Biochemist: Which surface of this DUF1499 domain-containing protein from Vibrionaceae does our 64-residue minibinder cover?

The target sequence is: MLKPLALLMASALVVGCSNGETVMSDRSILPCADKPNCVSTQDGREKYSLAPFVLKPNATLEAIETVALNLGRAKTADRQENYLRIEYTSKVFRFVDDLELRIIDDKLIVRSESRTGHSDLGVNRKRADALRAALLAAGLI

The starting binder is: QDPDYQAFRAALSDEQIARLRILFDEKSEEVAFEAIIKMLGGNEELIAKARRFLERARERLAKQ

Computed backbone of the complex, before any changes:
């Protein structure tokens, strides 16, 4: 049987260029690959899945960004209409996790993935859970 | 790019590195370094490399 996630990962990495510069394509709508270092609202597999984030009408990308930036050593690396990529950097090893957020209708599409390593020992799920709690506390979901 | 890091990193599994990442971010340098010593099995040459790498990381973080 074909391993579609491996193919999708390769395709996403290959197609990430735009306007003649190296630009990572938005992977928020893609399921996770096979490494246990990713969680996503777009992945149905229990190991990788996140329950939906349903936005209140008052939720704006700017408010969501403010909440996400307070979750760690973070910076916004890409901002587009209804899309954010926020990088979280570990202190000593400087590993980067990407939190990708996209607003579609009343849903926040969430993908959190480590760039390197095999297992994240639950770090990306912990971040997604912290994001959910903080958005709830802020009245955005 | 850090030759000291590359050296002791080669002796550790991805799982061990992931655990150290968490220890450095969530606990203390002392707890994390004790774990490095255990993971490297007392290999004094690799532990010395890890110590030098940590000193450089400490200097970098102090400038932020």
């Amino acid at each position: 049987m074909l391993k579609p996630l491996a193919l999708l990962m390769a395709s996403a990495l290959v197609v990430g260029c735009s306007n003649g510069e190296t630009v990572m394509s938005d992977r928020s709508i893609l399921p996770c690959a096979d490494k246990p270092n990713c969680v996503s609202t777009q992945d149905g597999r229990e190991k990788y899945s996140l329950a939906p984030f349903v936005l209140k009408p008052n939720a704006t990308l700017e408010a969501i960004e403010t909440v996400a930036l307070n979750l760690g050593r973070a910076k916004t690396a890409d901002r587009q209409e209804n899309y954010l990529r926020i990088e979280y950097t570990s202190k000593v090893f400087r590993f980067v996790d990407d939190l990708e957020l996209r607003i579609i209708d009343d849903k926040l599409i969430v993908r959190s993935e480590s760039r390197t390593g095999h297992s994240d020992l639950g770090v990306n799920r912990k971040r997604a859970d912290a994001l959910r709690a903080a958005l709830l506390a802020a009245g955005l979901i | 790019q850090d030759p000291d890091y590359q050296a002791f990193r080669a002796a550790l599994s991805d799982e061990q590195i992931a655990r150290l990442r968490i220890l450095f971010d969530e606990k203390s340098e002392e707890v994390a370094f004790e774990a490095i010593i255990k993971m490297l099995g007392g290999n004094e040459e690799l532990i010395a490399k890890a110590r030098r790498f940590l000193e450089r990381a400490r200097e970098r973080l102090a400038k932020q």

Structural biologist: It covers the target's strands and loop from S90 to D97, including hydrophobic V92, F93 and F95, and a neighboring patch around L121, V123 and K126. The binder's second and fourth helices supply most of the contacts. All the structures and binding outcomes here are predicted rather than measured.

Biochemist: Each candidate is compared with its parent, the best design so far. What does the binder change R51K do?

Structural biologist: It is predicted to be neutral, so the parent stays. Position 51, in the binder's fourth helix, keeps its positive charge, and neither arginine nor lysine makes a lasting contact with the target.

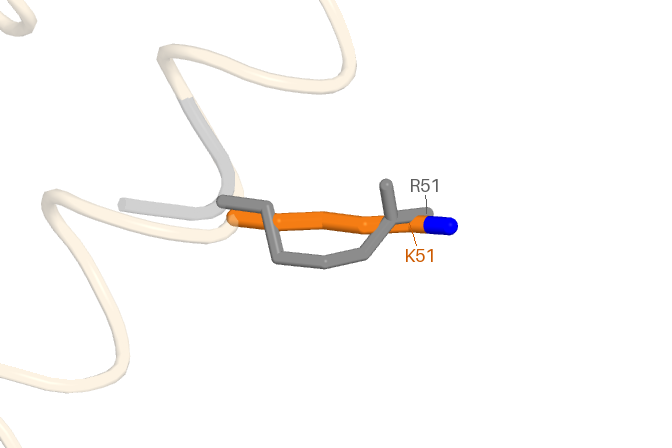
R51K, with the old side chain gray and the new one orange; target residues, blue in close-ups, are too distant to appear here. Each close-up shows one of several predicted models, with close polar atoms joined by dashes; only those that persist from model to model count as bonds in the text.

Biochemist: And I22H, in the second helix?

Structural biologist: It scores far below the parent. The binder's I22 rests against target L121 and V123, whereas with histidine the binder cannot be placed reliably. A polar ring probably suits that greasy patch less well than a branched hydrocarbon does.

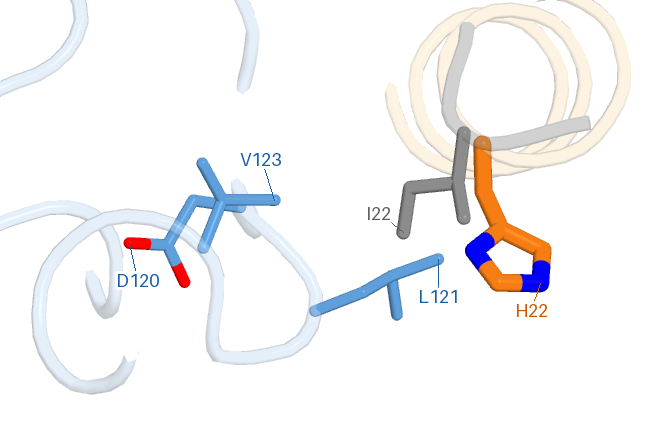
I22H beside target D120, L121 and V123.

Biochemist: What about F24V, on the same helix?

Structural biologist: Predicted affinity falls sharply. The ring of binder F24 lies against target V92 and F93, and the valine candidate has no dependable binding arrangement. Valine may be too short to fill that space.

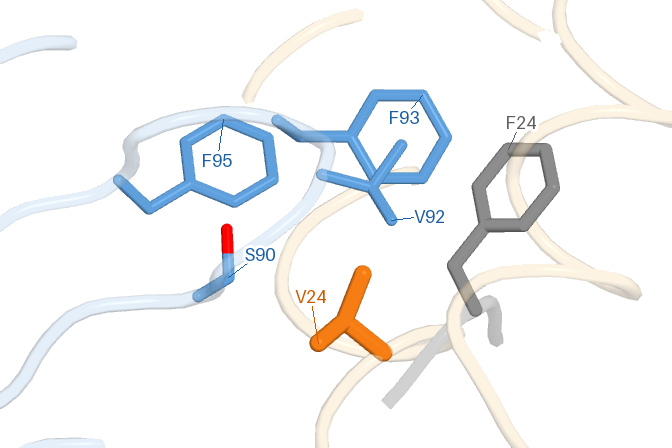
F24V with target S90, V92, F93 and F95.

Biochemist: How does A32G fare?

Structural biologist: It scores far above the parent and takes its place. Neither alanine nor glycine at this third-helix position consistently touches the target. Elsewhere, binder F8 gains contact with target F93, while binder E15 draws away from target L121. Removing a methyl group might let the helices settle differently, but the contacts do not clearly explain so large a gain.

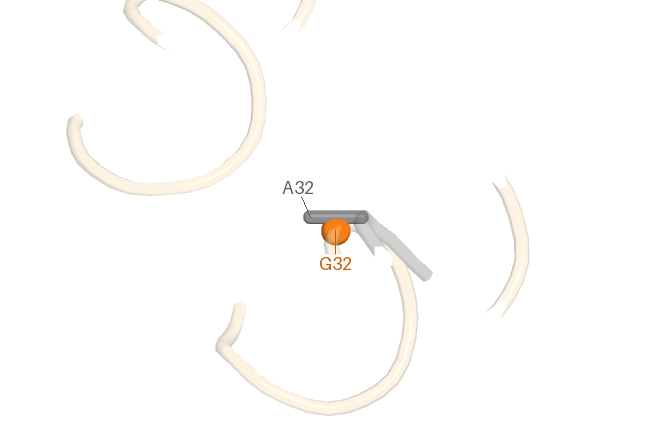
A32G, with no target residue near enough to draw.

Biochemist: With G32 carried forward, what does R56K do?

Structural biologist: Predicted affinity is essentially unchanged, and the change is not kept. It exchanges one positive side chain for another in the fourth helix, and neither engages the target steadily.

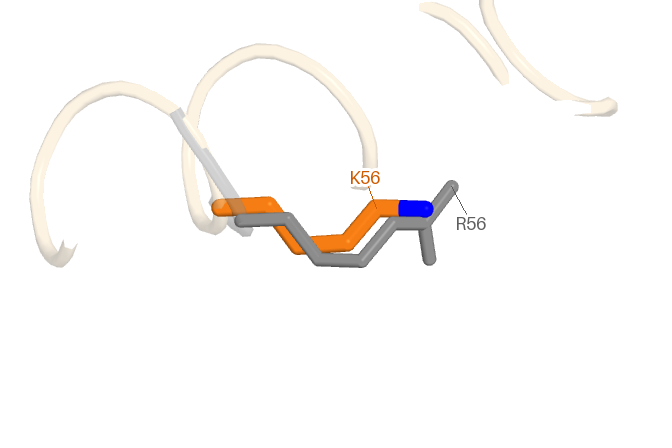
R56K, with no target residue within drawing range.

Biochemist: What happens with F24W?

Structural biologist: It is predicted to be strongly deleterious. Phenylalanine's contacts with target V92 and F93 give way to an uncertain complex. Tryptophan is still aromatic, so I suspect its double ring is too bulky for this site.

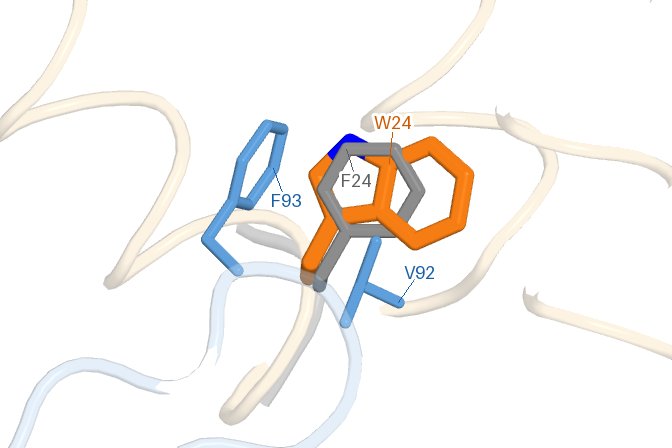
F24W next to target V92 and F93.

Biochemist: And F24Y?

Structural biologist: That also scores far below the parent, with no trustworthy placement. Tyrosine adds only a hydroxyl, which may be hard to accommodate beside nonpolar target V92 and F93. Together with valine and tryptophan, it suggests that binder position 24 is sensitive to both size and polarity.

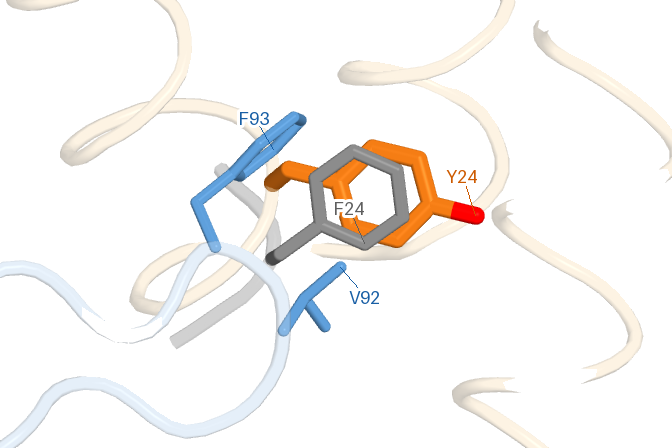
F24Y next to target V92 and F93.

Biochemist: What about Q64E, at the binder's C-terminus?

Structural biologist: Predicted affinity rises, and this candidate becomes the parent. Glutamine forms a hydrogen bond with target R73, and glutamate turns that into a salt bridge. The likely benefit is a complementary charge delivered with nearly the same reach.

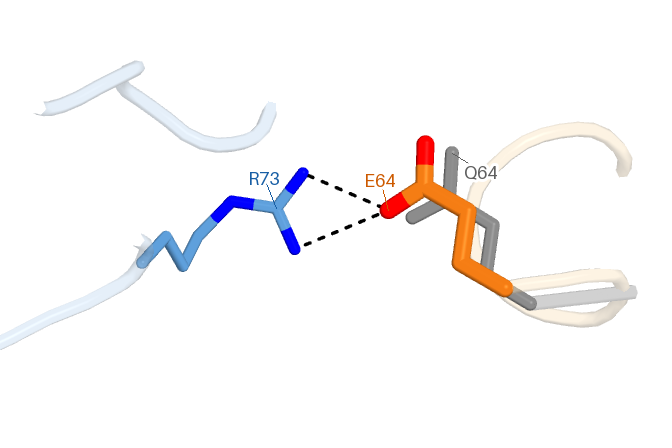
Q64E with target R73.

Biochemist: How does D25W, in the second helix, compare?

Structural biologist: It scores far below the new parent. Binder D25 sits against target S90 and hydrogen-bonds to the backbone of target K91; with tryptophan, no convincing complex emerges. The indole cannot accept that bond as a carboxylate does, and it may also crowd the loop.

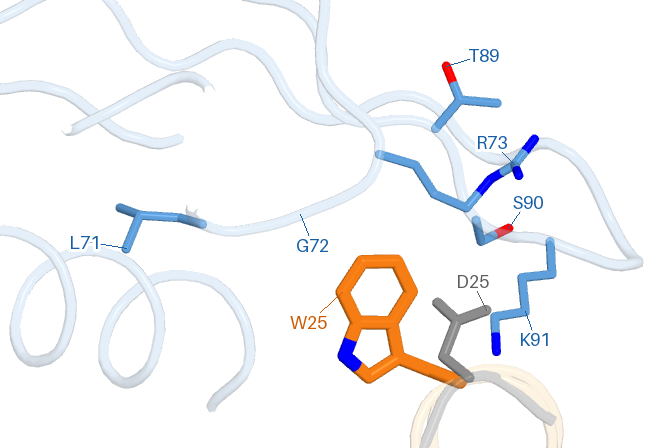
D25W laid onto the parent's pose, with target residues including R73, T89, S90 and K91.

Biochemist: What does the pair Y5Q+E15F do?

Structural biologist: Together they are predicted to be neutral, and neither is kept. In the first helix, glutamine preserves tyrosine's contact with target F93. In the second, phenylalanine settles against target L121, which glutamate only grazes. Binder R9 also gains contact with target F93 and F95. The changes could each be neutral or could offset one another.

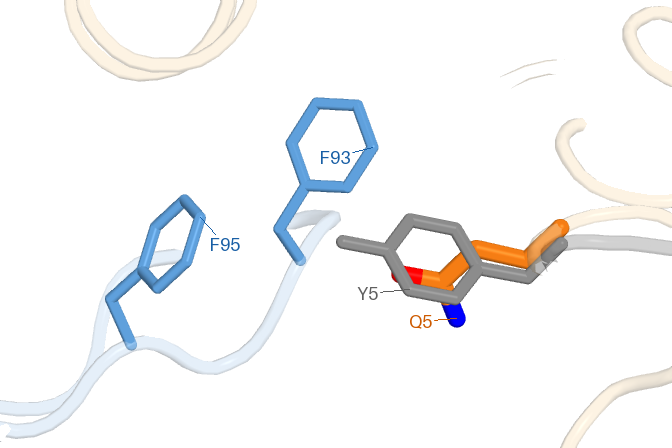
Y5Q near target F93 and F95.

Biochemist: And K27H+I36M?

Structural biologist: The pair is predicted to be beneficial, and both changes enter the parent. Binder position 27, in the second helix, has no persistent target contact with either side chain. In the third helix, M36 reaches target F93, which isoleucine does not. Binder I17 also gains contact with F93, and binder A57 with target V92. Longer, flexible methionine may help enclose the target's ring, but neither change appears alone, so the credit cannot be assigned.

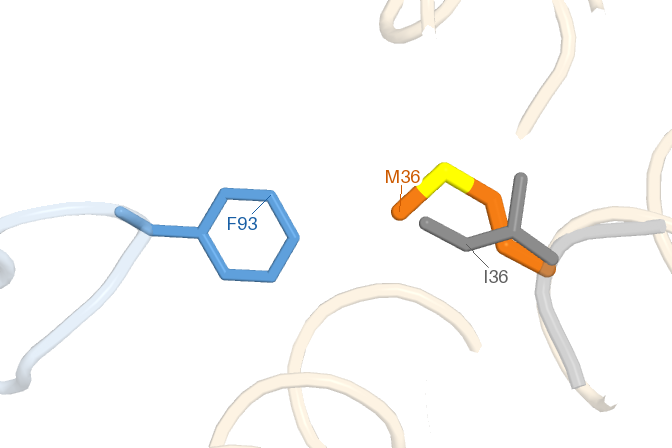
I36M with target F93.

Biochemist: From that parent, what about R21H+F24Y?

Structural biologist: Predicted affinity falls steeply. Binder R21, in the second helix, lies along target S90 and F95 and forms a salt bridge with target D97. Histidine still touches S90 and F95, and hydrogen-bonds to S90, but loses the bridge. Binder Y24 retains contact with target V92 and F93, while binder L54 and A57 lose V92. The missing bridge may matter, though F24Y alone is strongly deleterious in an earlier parent.

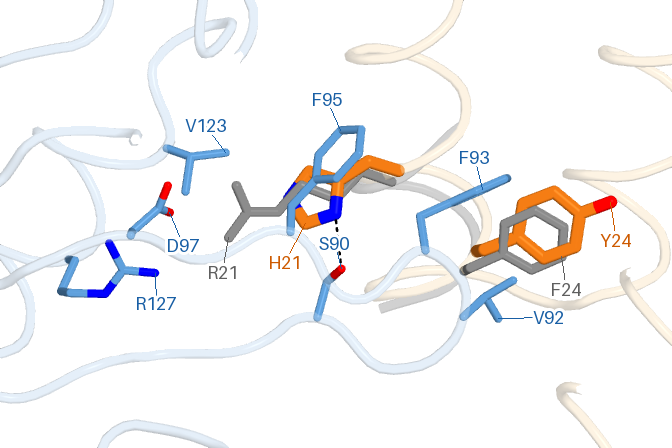
R21H+F24Y among target residues including S90, V92, F93, F95 and D97.

Biochemist: How does R21E+R60L come out?

Structural biologist: It scores far below the parent. Binder E21 hydrogen-bonds to target S90 and touches F93 and F95, but cannot pair with the target's acidic D97. In the fourth helix, R60 hydrogen-bonds to the backbone of target K91 and V92 and leans on R94, whereas leucine merely brushes R94.

The changes remove positive charges from near target R73, R94 and R127, and binder E64 gains a salt bridge with R94. The lost arginine bonds apparently outweigh this, although their separate costs are unknown.

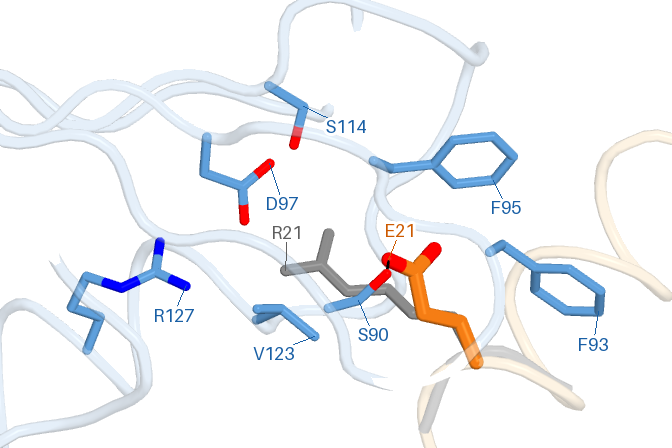
R21E among target residues including S90, F93, F95, D97 and R127.

Biochemist: What does G41K do?

Structural biologist: It scores level with the parent, which stays. This binder loop position has no regular contact with the target as either glycine or lysine, so the added charge seems to find no partner.

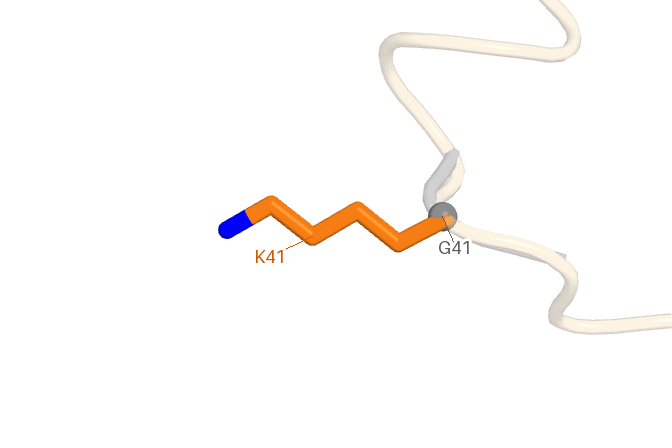
G41K, with no target residue close enough to show.

Biochemist: And Y5E?

Structural biologist: Predicted affinity falls. Binder Y5 rests on target F93, while glutamate hardly reaches it, even though binder R9 gains contact there. Glutamine keeps that contact in the neutral Y5Q+E15F candidate, so the trouble may be a negative charge beside a hydrophobic patch, more than the missing ring. E15F makes that comparison uncertain.

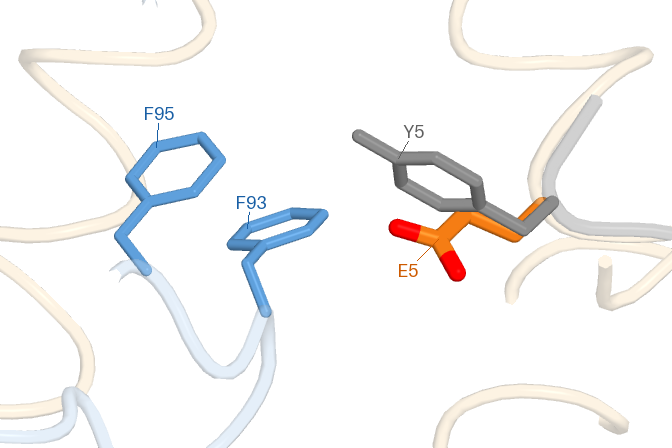
Y5E near target F93 and F95.

Biochemist: What happens with F24V+D25Y?

Structural biologist: The pair is predicted to be strongly deleterious, and the binder shifts on the target. Its V24 keeps target F93 but loses V92. Its Y25 meets target V123 and K126, giving up aspartate's contact with S90 and backbone bond to K91.

Binder Y5 now reaches target R94 and the F93 backbone, and binder A18 meets target S119, but binder I17 and R21 lose F93 and S90, respectively. The new contacts seem a poor substitute for the original grip on the loop.

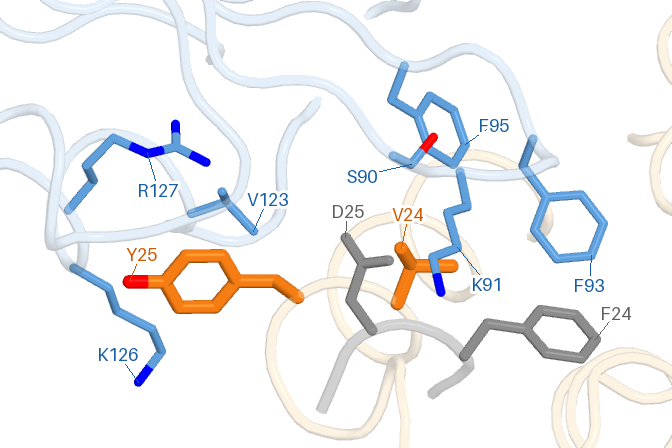
F24V+D25Y with target residues including S90, K91, F93, V123 and K126.

Biochemist: What about A57F, in the fourth helix?

Structural biologist: It scores far below the parent. Binder A57 fits against target V92, and phenylalanine leaves the binder's placement unresolved. There is probably room for a methyl group here but not for a ring.

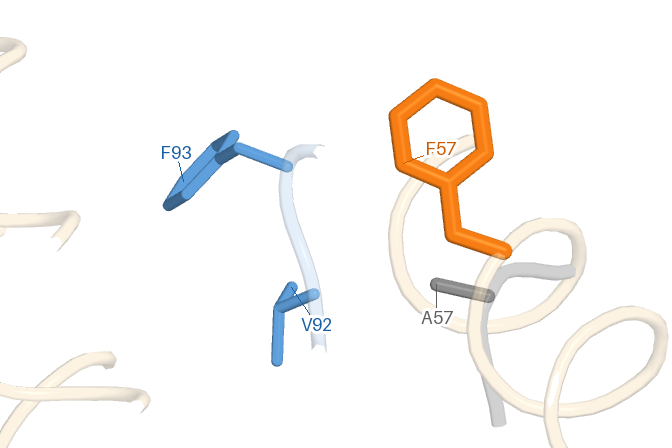
A57F beside target V92 and F93.

Biochemist: Which design is best overall?

Structural biologist: The one carrying K27H+A32G+I36M+Q64E, which scores far above the start and has a confidently predicted interface.

Its sequence is: QDPDYQAFRAALSDEQIARLRILFDEHSEEVGFEAMIKMLGGNEELIAKARRFLERARERLAKE

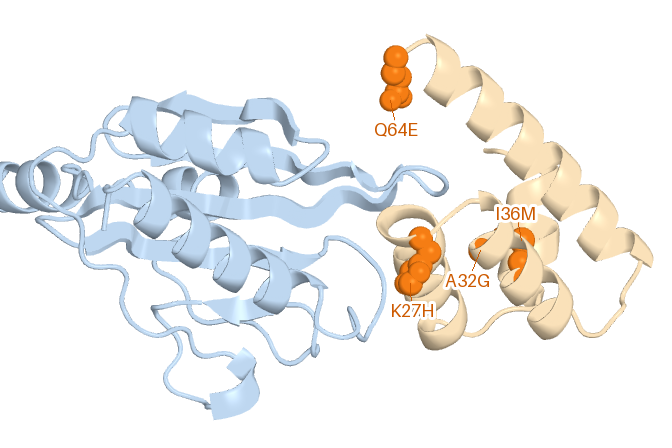
The whole final complex, with the target pale blue, the binder pale orange and side chains that differ from the start as orange spheres.

Biochemist: So what does this target want from a binder?

Structural biologist: The predictions favor a close hydrophobic fit around target V92, F93 and F95. On the binder, that means phenylalanine at 24 and a small residue at 57, supported by Y5, F8, I17, L20, M36, F53 and L54. An aliphatic residue at binder position 22 suits target L121 and V123. Glycine at 32 is also favored, apparently indirectly.

Around that core, they favor binder D25 and R60 for hydrogen bonds to the target loop's backbone, R21 for target D97, and E64 for target R73, although the evidence for both binder arginines comes from paired changes.

They argue against valine, tryptophan or tyrosine at binder position 24, bulky rings at 25 or 57, histidine at 22 and glutamate at 5. Lysine at 41, 51 or 56, away from the interface, brings no predicted gain.